The target is a Bet v I/major latex protein domain-containing protein from the flowering plant group Pentapetalae, and the sequence here may be just one domain of it. The binding site combines a strand near its N-terminus with the face of a helix near its C-terminus.

Target sequence: MTLSGQLETELEAKVSASIFHDVLSCRPHHFSNMTPDHVQGVELHEGEWGKPGTVITWTYKHDGVTEIAKEIIEEIDDEKNSTTFKVIEGHLLDKYNSFYVTVQAIPKGEHSCLARWTIKYEKKSEDVPDPQGIVNLAIEMTKGIEAHHPPKQA

The starting design is an 83-residue minibinder that meets this site mainly through its third strand and a helix.

Starting sequence: MPSEEEVLRFRIEDVEENESEGKVTIRFILENPDDENGEELVGLTITARADAASIRRALRLAEELARYYARMLRRERRRRRRQ

A model of the two together, with the target as the first chain:
């Protein structure tokens, strides 16, 4: 019996991969301004913004309910524009034994990237649903970044 | 707004089977029919057990995400018109 699962979603954002990656890796606390209806805050618990090993706390809406997730920024890969978050405390761990989110911004042009969100998890039991609410949140966050970084004319 | 959800569709773009693990990986493309440029496509990749119940679950997830994405896009278009 396997309780491990993976969901991956991709969507194009009209924002450079560099900007997208900077938001996720270095300034996720800006999400309360970009997507206030979905992310109410991101607070530094330990470490420094933009550094692997940093621990941050997200306050966010999950299917209409405010939840908290404390996460360690496990990896920042500036060559791949990739950031990996590991959930270490919070509401998700009521239903999952482990929960990881990796976000990669793949360049598609000067003002465009493909945002790839990979959610890897282990359910506590087979009755736990797949975390579609987190996929929905990822899409909202992607559109929020896009809306707050309009392309400049070159 | 029930009729707005009926416009959505998705398609299967790729199916890959791993027989040694008893799994199938399905890639879905979620479409907005009003998007002529393909800029509003969403990809969803799900790895499921190669059994009927798990595959049906994957299809339901793709449909639910497609409905959610369509609602989000319609909210965004309404917001832009109200400026």
């Amino acid at each position: 019996m396997t309780l491990s699962g993976q969901l991956e979603t991709e969507l194009e954002a009209k924002v450079s991969a560099s900007i997208f990656h900077d938001v996720l890796s270095c300034r996720p606390h800006h999400f309360s301004n970009m997507t206030p209806d979905h992310v109410q805050g991101v607070e530094l618990h330990e470490g420094e913004w933009g550094k692997p090993g940093t621990v941050i706390t997200w306050t966010y809406k999950h299917d209409g309910v405010t939840e908290i997730a404390k996460e360690i920024i496990e990896e920042i890969d500036d060559e791949k524009n990739s950031t990996t978050f590991k959930v270490i405390e919070g509401h998700l761990l009521d239903k999952y034994n482990s929960f990881y989110v990796t976000v990669q911004a793949i360049p598609k042009g000067e003002h465009s990237c493909l945002a790839r969100w990979t959610i890897k998890y282990e359910k506590k039991s087979e009755d736990v649903p797949d975390p579609q609410g987190i996929v929905n949140l990822a899409i909202e966050m992607t559109k929020g970044i896009e809306a707050h970084h309009p392309p400049k004319q070159a | 707004m029930p009729s707005e959800e009926e416009v959505l569709r998705f398609r299967i773009e790729d199916v890959e089977e791993n027989e040694s693990e008893g799994k199938v990986t399905i890639r879905f493309i979620l479409e907005n029919p009003d998007d002529e440029n393909g800029e509003e496509l969403v990809g969803l990749t799900i790895t499921a057990r190669a059994d009927a119940a798990s595959i049906r679950r994957a299809l339901r997830l793709a449909e639910e995400l497609a409905r959610y994405y369509a609602r989000m896009l319609r909210r965004e278009r309404r917001r832009r018109r109200r400026q």

Every structure here is predicted, and every outcome reflects a computed score for the interface rather than a measurement. Each design changes the parent, meaning the best binder so far, and its changes carry forward only if it becomes the new parent.

What do R27Q and L65K do to the starting design? Binder R27 forms a salt bridge with target E10, while L65, on the binder helix, rests against target V135 and I139.

Result: The design is far inferior by the score. No reliable pose emerges, so its contacts are unknown. Placing a charge against two hydrophobic residues could be costly, as could losing the salt bridge.

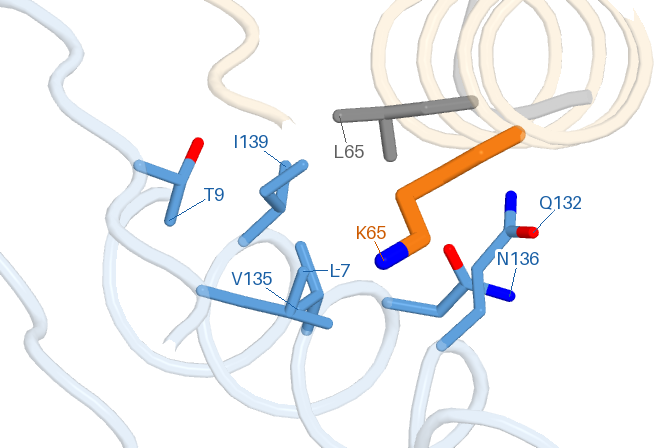
L65K is overlaid on the parent's pose, with the old side chain gray, the new one orange and target residues, including V135 and I139, blue. Only one of the repeated predictions is pictured each time, with dashes for its possible hydrogen bonds; the text follows the consensus of the predictions, so the two can differ.

How do L65Q and Y68F fare together? Binder L65 touches target V135 and I139, and Y68 lies against target N136 and E140, hydrogen bonding to the latter.

Result: Superior by the score, this design becomes the parent. Q65 hydrogen bonds to target Q132 and N136, while F68 gives up its hydrogen bond but adds contact with target I139. Binder E64 now touches target Q132, and binder M72 leaves target E140. Glutamine may satisfy the polar groups while phenylalanine covers the hydrophobic one, though neither can be credited alone.

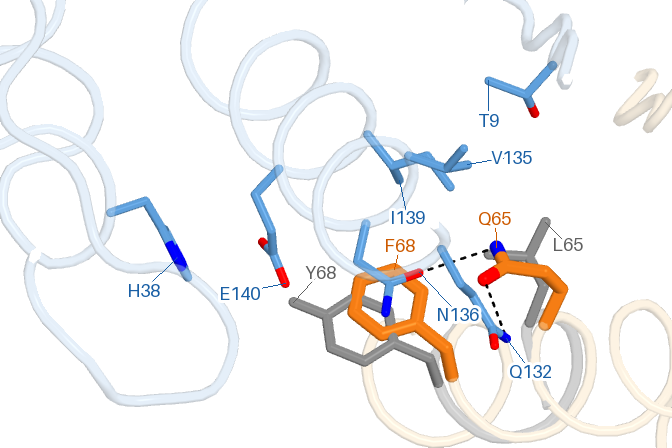
L65Q and Y68F are shown with target Q132, N136, I139 and E140.

What about E40A in a binder loop and V42F on the third strand? E40 grazes target E12 and K14, and V42 only brushes target E10 and L11.

Result: The pair is inferior by the score. A40 has no lasting contact, whereas F42 reaches target T9 and I139. That added packing does not explain the decline, although the ring may be awkward to accommodate.

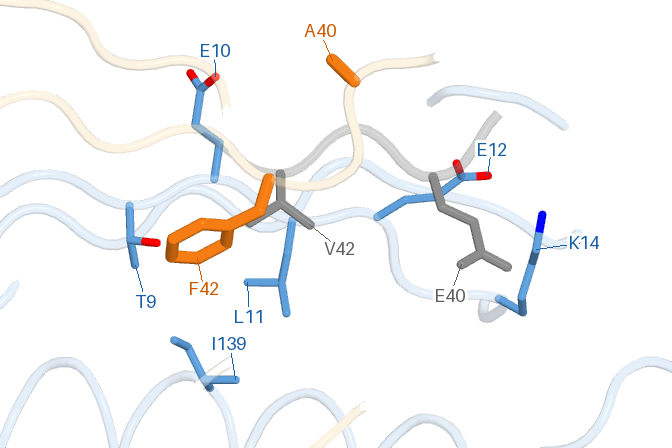
V42F and E40A appear with target T9, E12, K14 and I139.

What follows from T25S and Q65F? Binder T25, on the second strand, has no regular target contact, while Q65 hydrogen bonds to target Q132 and N136.

Result: The score is about level, and the parent stays. S25 remains out of contact. F65 packs against target Q132, V135 and I139, binder V42 gains target L11, and binder E64 loses target Q132. Hydrophobic packing plausibly makes up for the missing hydrogen bonds.

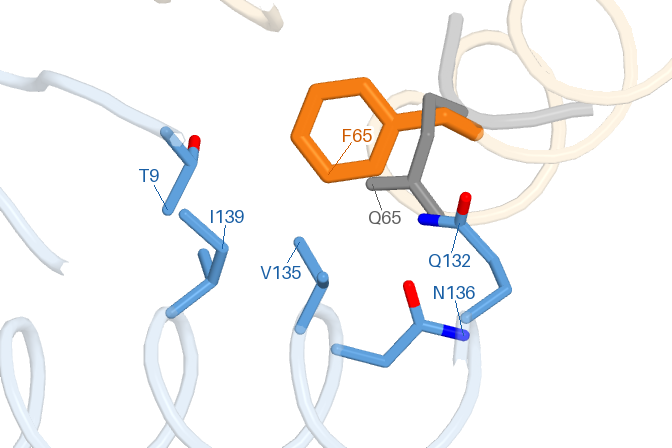
Q65F is shown beside target Q132, V135, N136 and I139.

And if Q65F comes with E64D? In the parent, E64 leans on target Q132, next to the hydrogen bonds made by Q65.

Result: By the score, little changes. The shorter D64 loses its contact, F65 covers target V135 and I139, and binder V42 and Y69 pick up target L11 and I139, respectively. The E64 contact appears dispensable in this setting.

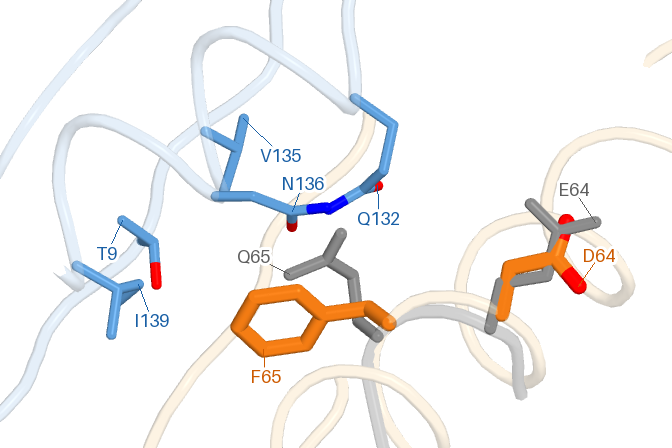
Q65F and E64D appear with target Q132, V135 and I139.

How does the binder respond to T47Y and L61H? On the third strand, T47 touches target Q6 and pairs with its backbone. On the helix, L61 nestles against target L7, D130 and Q132.

Result: This design is far inferior by the score. Y47 still touches target Q6 but loses the backbone bond, and H61 keeps only target Q132. The salt bridge from binder R49 to target E126 is among the other losses. Weaker strand pairing and poorer hydrophobic packing may both contribute.

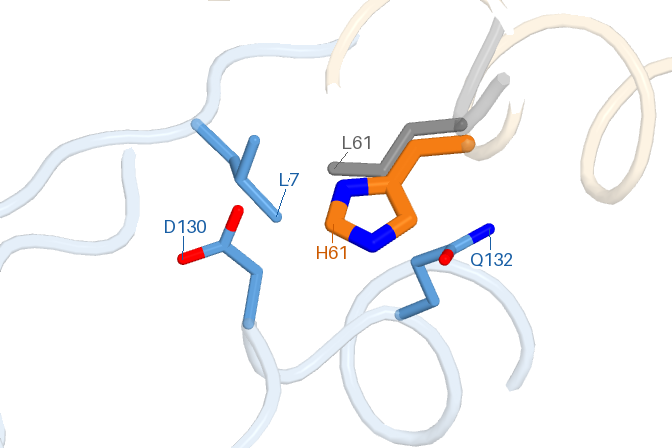
L61H is shown with target L7, D130 and Q132.

What comes of I46L and F68W? Binder I46, on the third strand, contacts target L7, while F68 spans target N136, I139 and E140.

Result: The design roughly ties with the parent. Both new residues keep the same partners, although binder E64 and M72 lose their hold on target Q132 and I139. Similar hydrophobic side chains seem able to do the same jobs.

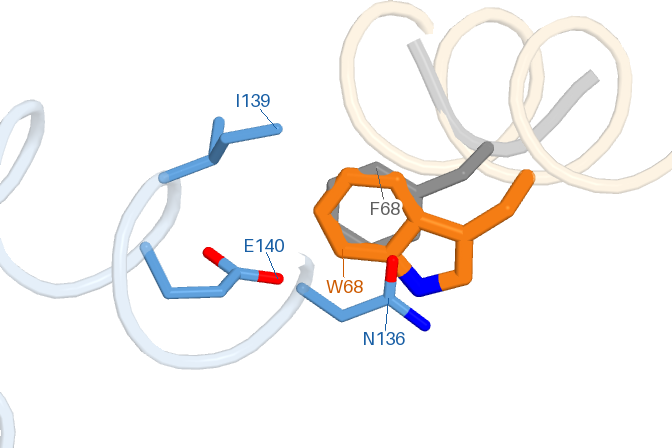
F68W appears against target N136, I139 and E140.

Where do L44Y and Q65E lead? L44, on the binder's third strand, lightly touches target E8 and T9, and Q65 offers its amide to target Q132 and N136.

Result: The score puts this design far below the parent, and its placement is uncertain. Glutamate brings a charge near hydrophobic residues and cannot donate hydrogen bonds as glutamine does. Tyrosine might also fit poorly at position 44.

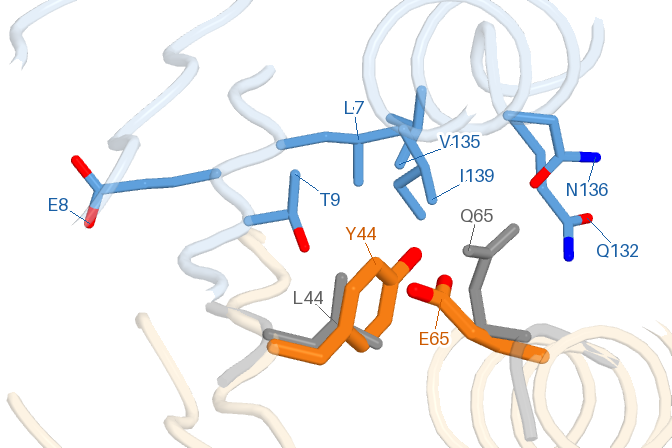
Q65E and L44Y are overlaid on the parent's pose near target E8, T9, Q132 and N136.

What is the effect of L41F and F68L? Binder L41 skims target E10, L11 and E12 from the start of the third strand, while F68 covers target N136, I139 and E140.

Result: The score is essentially unchanged. F41 just reaches target L11, and L68 retains only target N136. Other contacts may compensate, including a salt bridge from binder E40 to target K143 and packing of binder V42 against target L11.

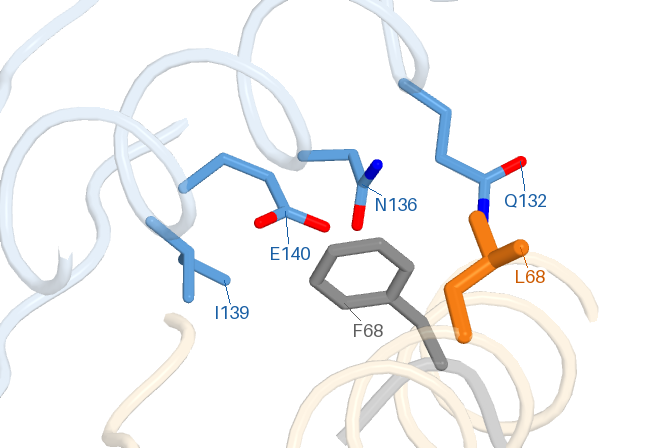
F68L is shown with target N136, I139 and E140.

What happens with E40F and T45D? Binder E40 has glancing contact with target E12 and K14, and T45 pairs backbone to backbone with target E8.

Result: Far inferior by the score, the design has no dependable pose. Aspartate is a poor strand former and would sit beside the negative target E8, which could disrupt pairing. The loop phenylalanine may share the blame.

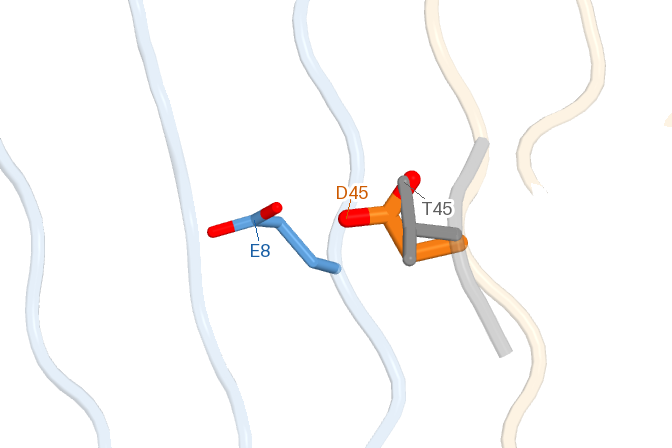
T45D is overlaid on the parent's pose beside target E8.

How does E64S combine with Q65F? Both parent residues touch target Q132, and Q65 also hydrogen bonds to target N136.

Result: The two designs score about the same. S64 hydrogen bonds to target Q132, F65 sits on target V135 and I139, and binder V42 gains target L11. Q65F has now been neutral with three different partners, suggesting an even trade of polar for hydrophobic contacts.

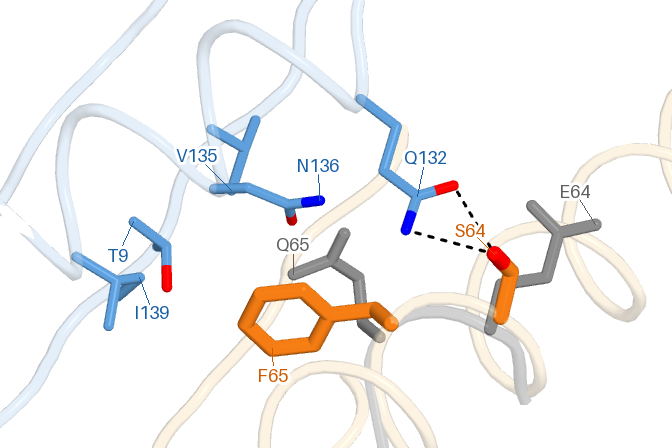
Q65F and E64S appear with target Q132, V135 and I139.

What do K23Y and G43E bring? K23, on the binder's second strand, grazes target S4, while G43, on the third, makes backbone hydrogen bonds to target T9 and E10.

Result: The pair proves far inferior by the score. Y23 makes no consistent contact. E43 keeps the backbone bonds but presses its charge against target E10, so repulsion is a likely cause. Binder R49 also loses its salt bridge to target E126, and binder Q65 its hydrogen bond to target Q132.

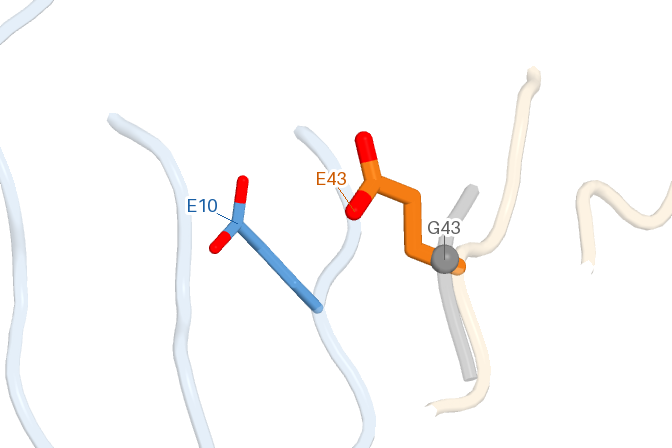
G43E is shown next to target E10.

How about K23D with L44E? Both old residues touch the target only faintly, K23 at target S4 and L44 at target E8 and T9.

Result: By the score, this is far inferior, and the binder cannot be placed with confidence. Such light contacts hardly explain the loss. Leucine may support the binder's own fold, or added negative charge may suit the acidic target strand poorly.

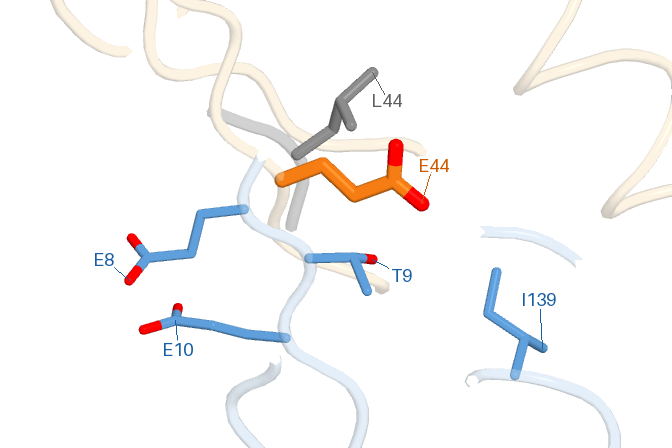
L44E is overlaid on the parent's pose near target E8, T9, E10 and I139.

What if the changes are L44Q and R57Q? Binder L44 brushes target E8 and T9, and R57, on the helix, lies near the similarly positive target K123.

Result: This design is also far inferior by the score, with no trustworthy pose. Removing a repulsion would ordinarily help, which casts suspicion on L44Q. Tyrosine, glutamate and glutamine all accompany large losses here, hinting that leucine has a structural role, though none is tested alone.

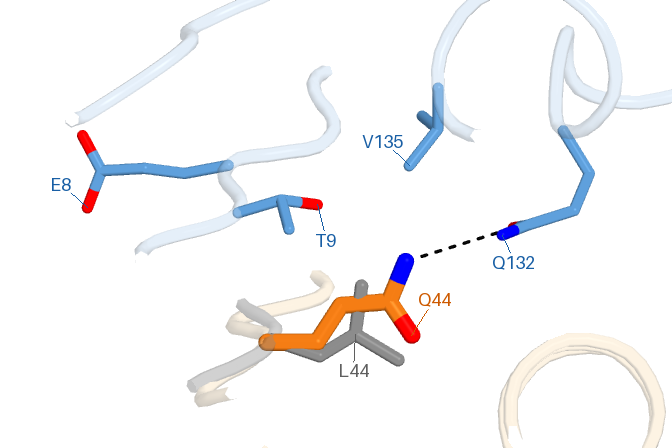
L44Q appears with target E8, T9, Q132 and V135.

How do E39Y and I46M play out? E39, in a binder loop, just reaches target E12, and I46 rests on target L7.

Result: The score falls far below the parent's. Y39 finds no stable partner, M46 still contacts target L7, and binder E64 and Q65 stop packing against target Q132. These small shifts leave the drop largely unexplained, although flexible methionine may brace the strand less well than isoleucine or leucine.

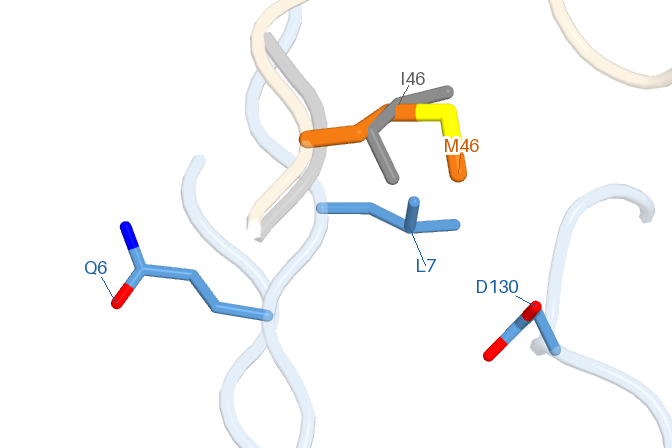
I46M is shown with target Q6, L7 and D130.

What does pairing G43A with Q65E do? Binder G43 bonds through its backbone to target T9 and E10, and Q65 through its side chain to target Q132 and N136.

Result: The design is inferior by the score and adopts a different pose. A43 grazes target H148 and P150. E65 forms a salt bridge with target R27, hydrogen bonds to target H148 and touches target H30. The move fits the idea that the original site disfavors a charge at position 65, but alanine may contribute.

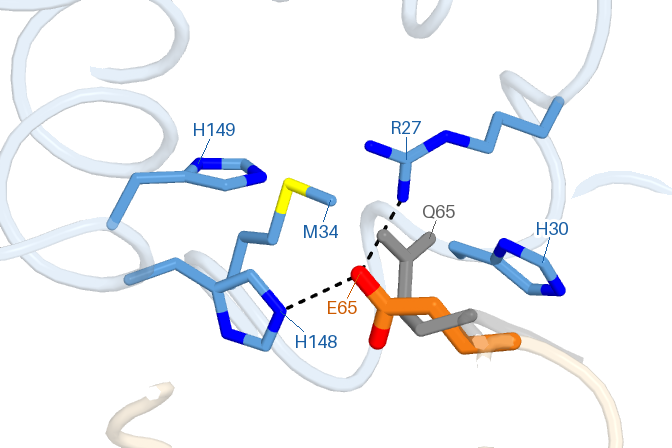
Q65E is shown near target R27, H30 and H148, with the parent overlaid on this design's pose.

What about the neighboring changes V42A and G43S? Binder V42 lightly contacts target E10 and L11, while the G43 backbone bonds to target T9 and E10.

Result: This design is superior by the score and becomes the parent. A42 and S43 preserve those contacts, and binder Y69 gains a hydrogen bond to target T9 and packing against target I139. Binder E64 leaves target Q132, and binder R80 approaches the like-charged target K143. The small strand residues may let the helix settle differently, but their separate effects are unknown.

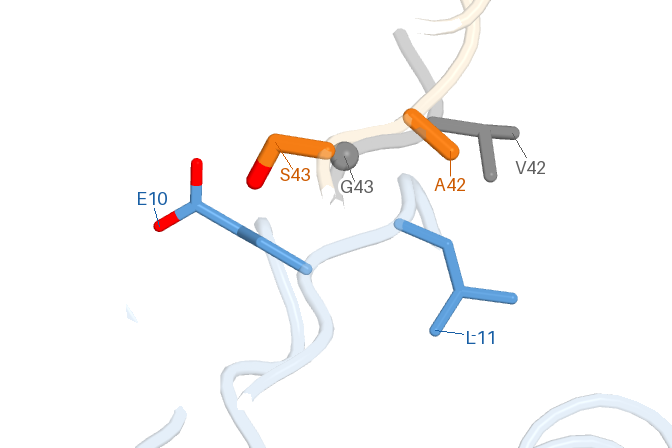
G43S and V42A appear beside target E10 and L11.

What do two arginines, D14R and A48R, do? Binder D14 lies on the first strand and A48 on the third, neither in regular contact with the target.

Result: The score stays about even with the new parent's. R14 remains out of contact, while R48 forms a salt bridge with target D130 but also nears the positive target K123. Binder R27 gains a salt bridge to target E10. Attraction and repulsion may roughly cancel.

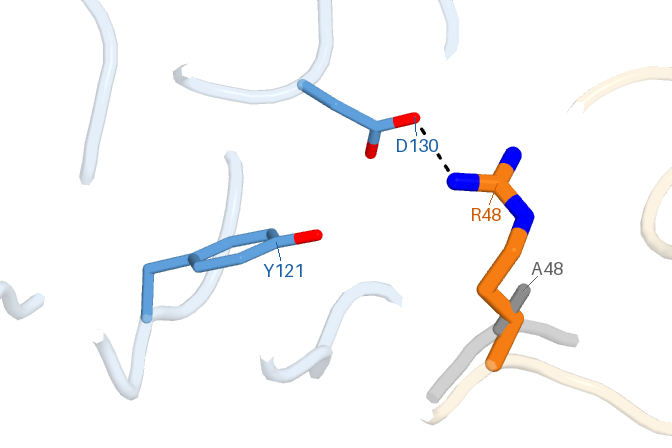
A48R is shown with target Y121 and D130.

How do L41Q and T45N affect the third strand? Binder L41 scarcely touches target L11, and T45 shares a backbone hydrogen bond with target E8.

Result: The design is comparable by the score, so the parent stays. Q41 pairs with the backbone of target E12 and hydrogen bonds to target K108. N45 keeps its backbone bond and adds a hydrogen bond to target E8, and binder E39 forms a salt bridge with target K14. Binder Y69 loses its bond to target T9, which, with the cost of stripping water from polar groups, may offset these gains.

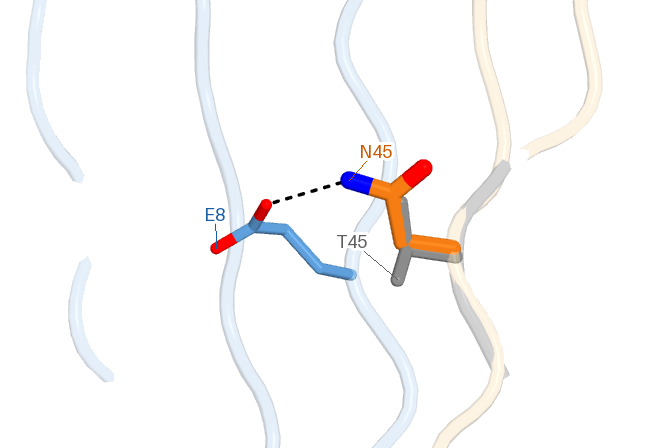
T45N appears beside target E8.

The best design overall carries V42A, G43S, L65Q and Y68F. It is superior to the start by the score, and its interface is predicted with confidence.

Final sequence: MPSEEEVLRFRIEDVEENESEGKVTIRFILENPDDENGEELASLTITARADAASIRRALRLAEEQARFYARMLRRERRRRRRQ

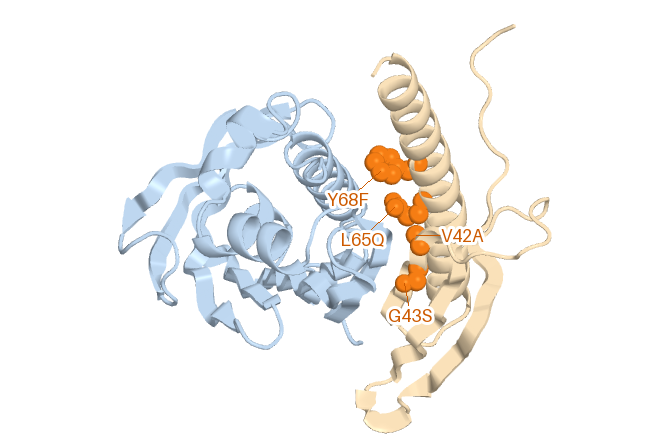
The final complex shows the target in pale blue and the binder in pale orange, with side chains that differ from the start as orange spheres.

The predictions favor a binder that pairs with the target's strand and lays a helix against its helix. The backbones of binder S43, T45 and T47 pair with target E10, E8 and Q6, while binder I46 and L61 cover target L7. Along the binder strand, the preferred pattern is small residues at 42 and 43 (alanine and serine together), leucine at 44, a neutral polar residue at 45, isoleucine or leucine at 46, and threonine at 47.

On the binder helix, the predictions favor leucine at 61, an uncharged residue such as glutamine or phenylalanine at 65, and a hydrophobic one at 68. Binder Y69 links target T9, L11 and I139, and M72 rests against target K143. Around the edge, binder R49, R75 and R80 form salt bridges with target E126, E140 and E146.

Because the changes come in pairs, the cautions are inferences: avoid a charge at 65, acidic residues at 43 to 45, a bulky ring at 42, methionine at 46 and polar replacements for L44. Extra contacts alone do not reliably improve predicted binding, so keep the strand pairing and its hydrophobic support intact first.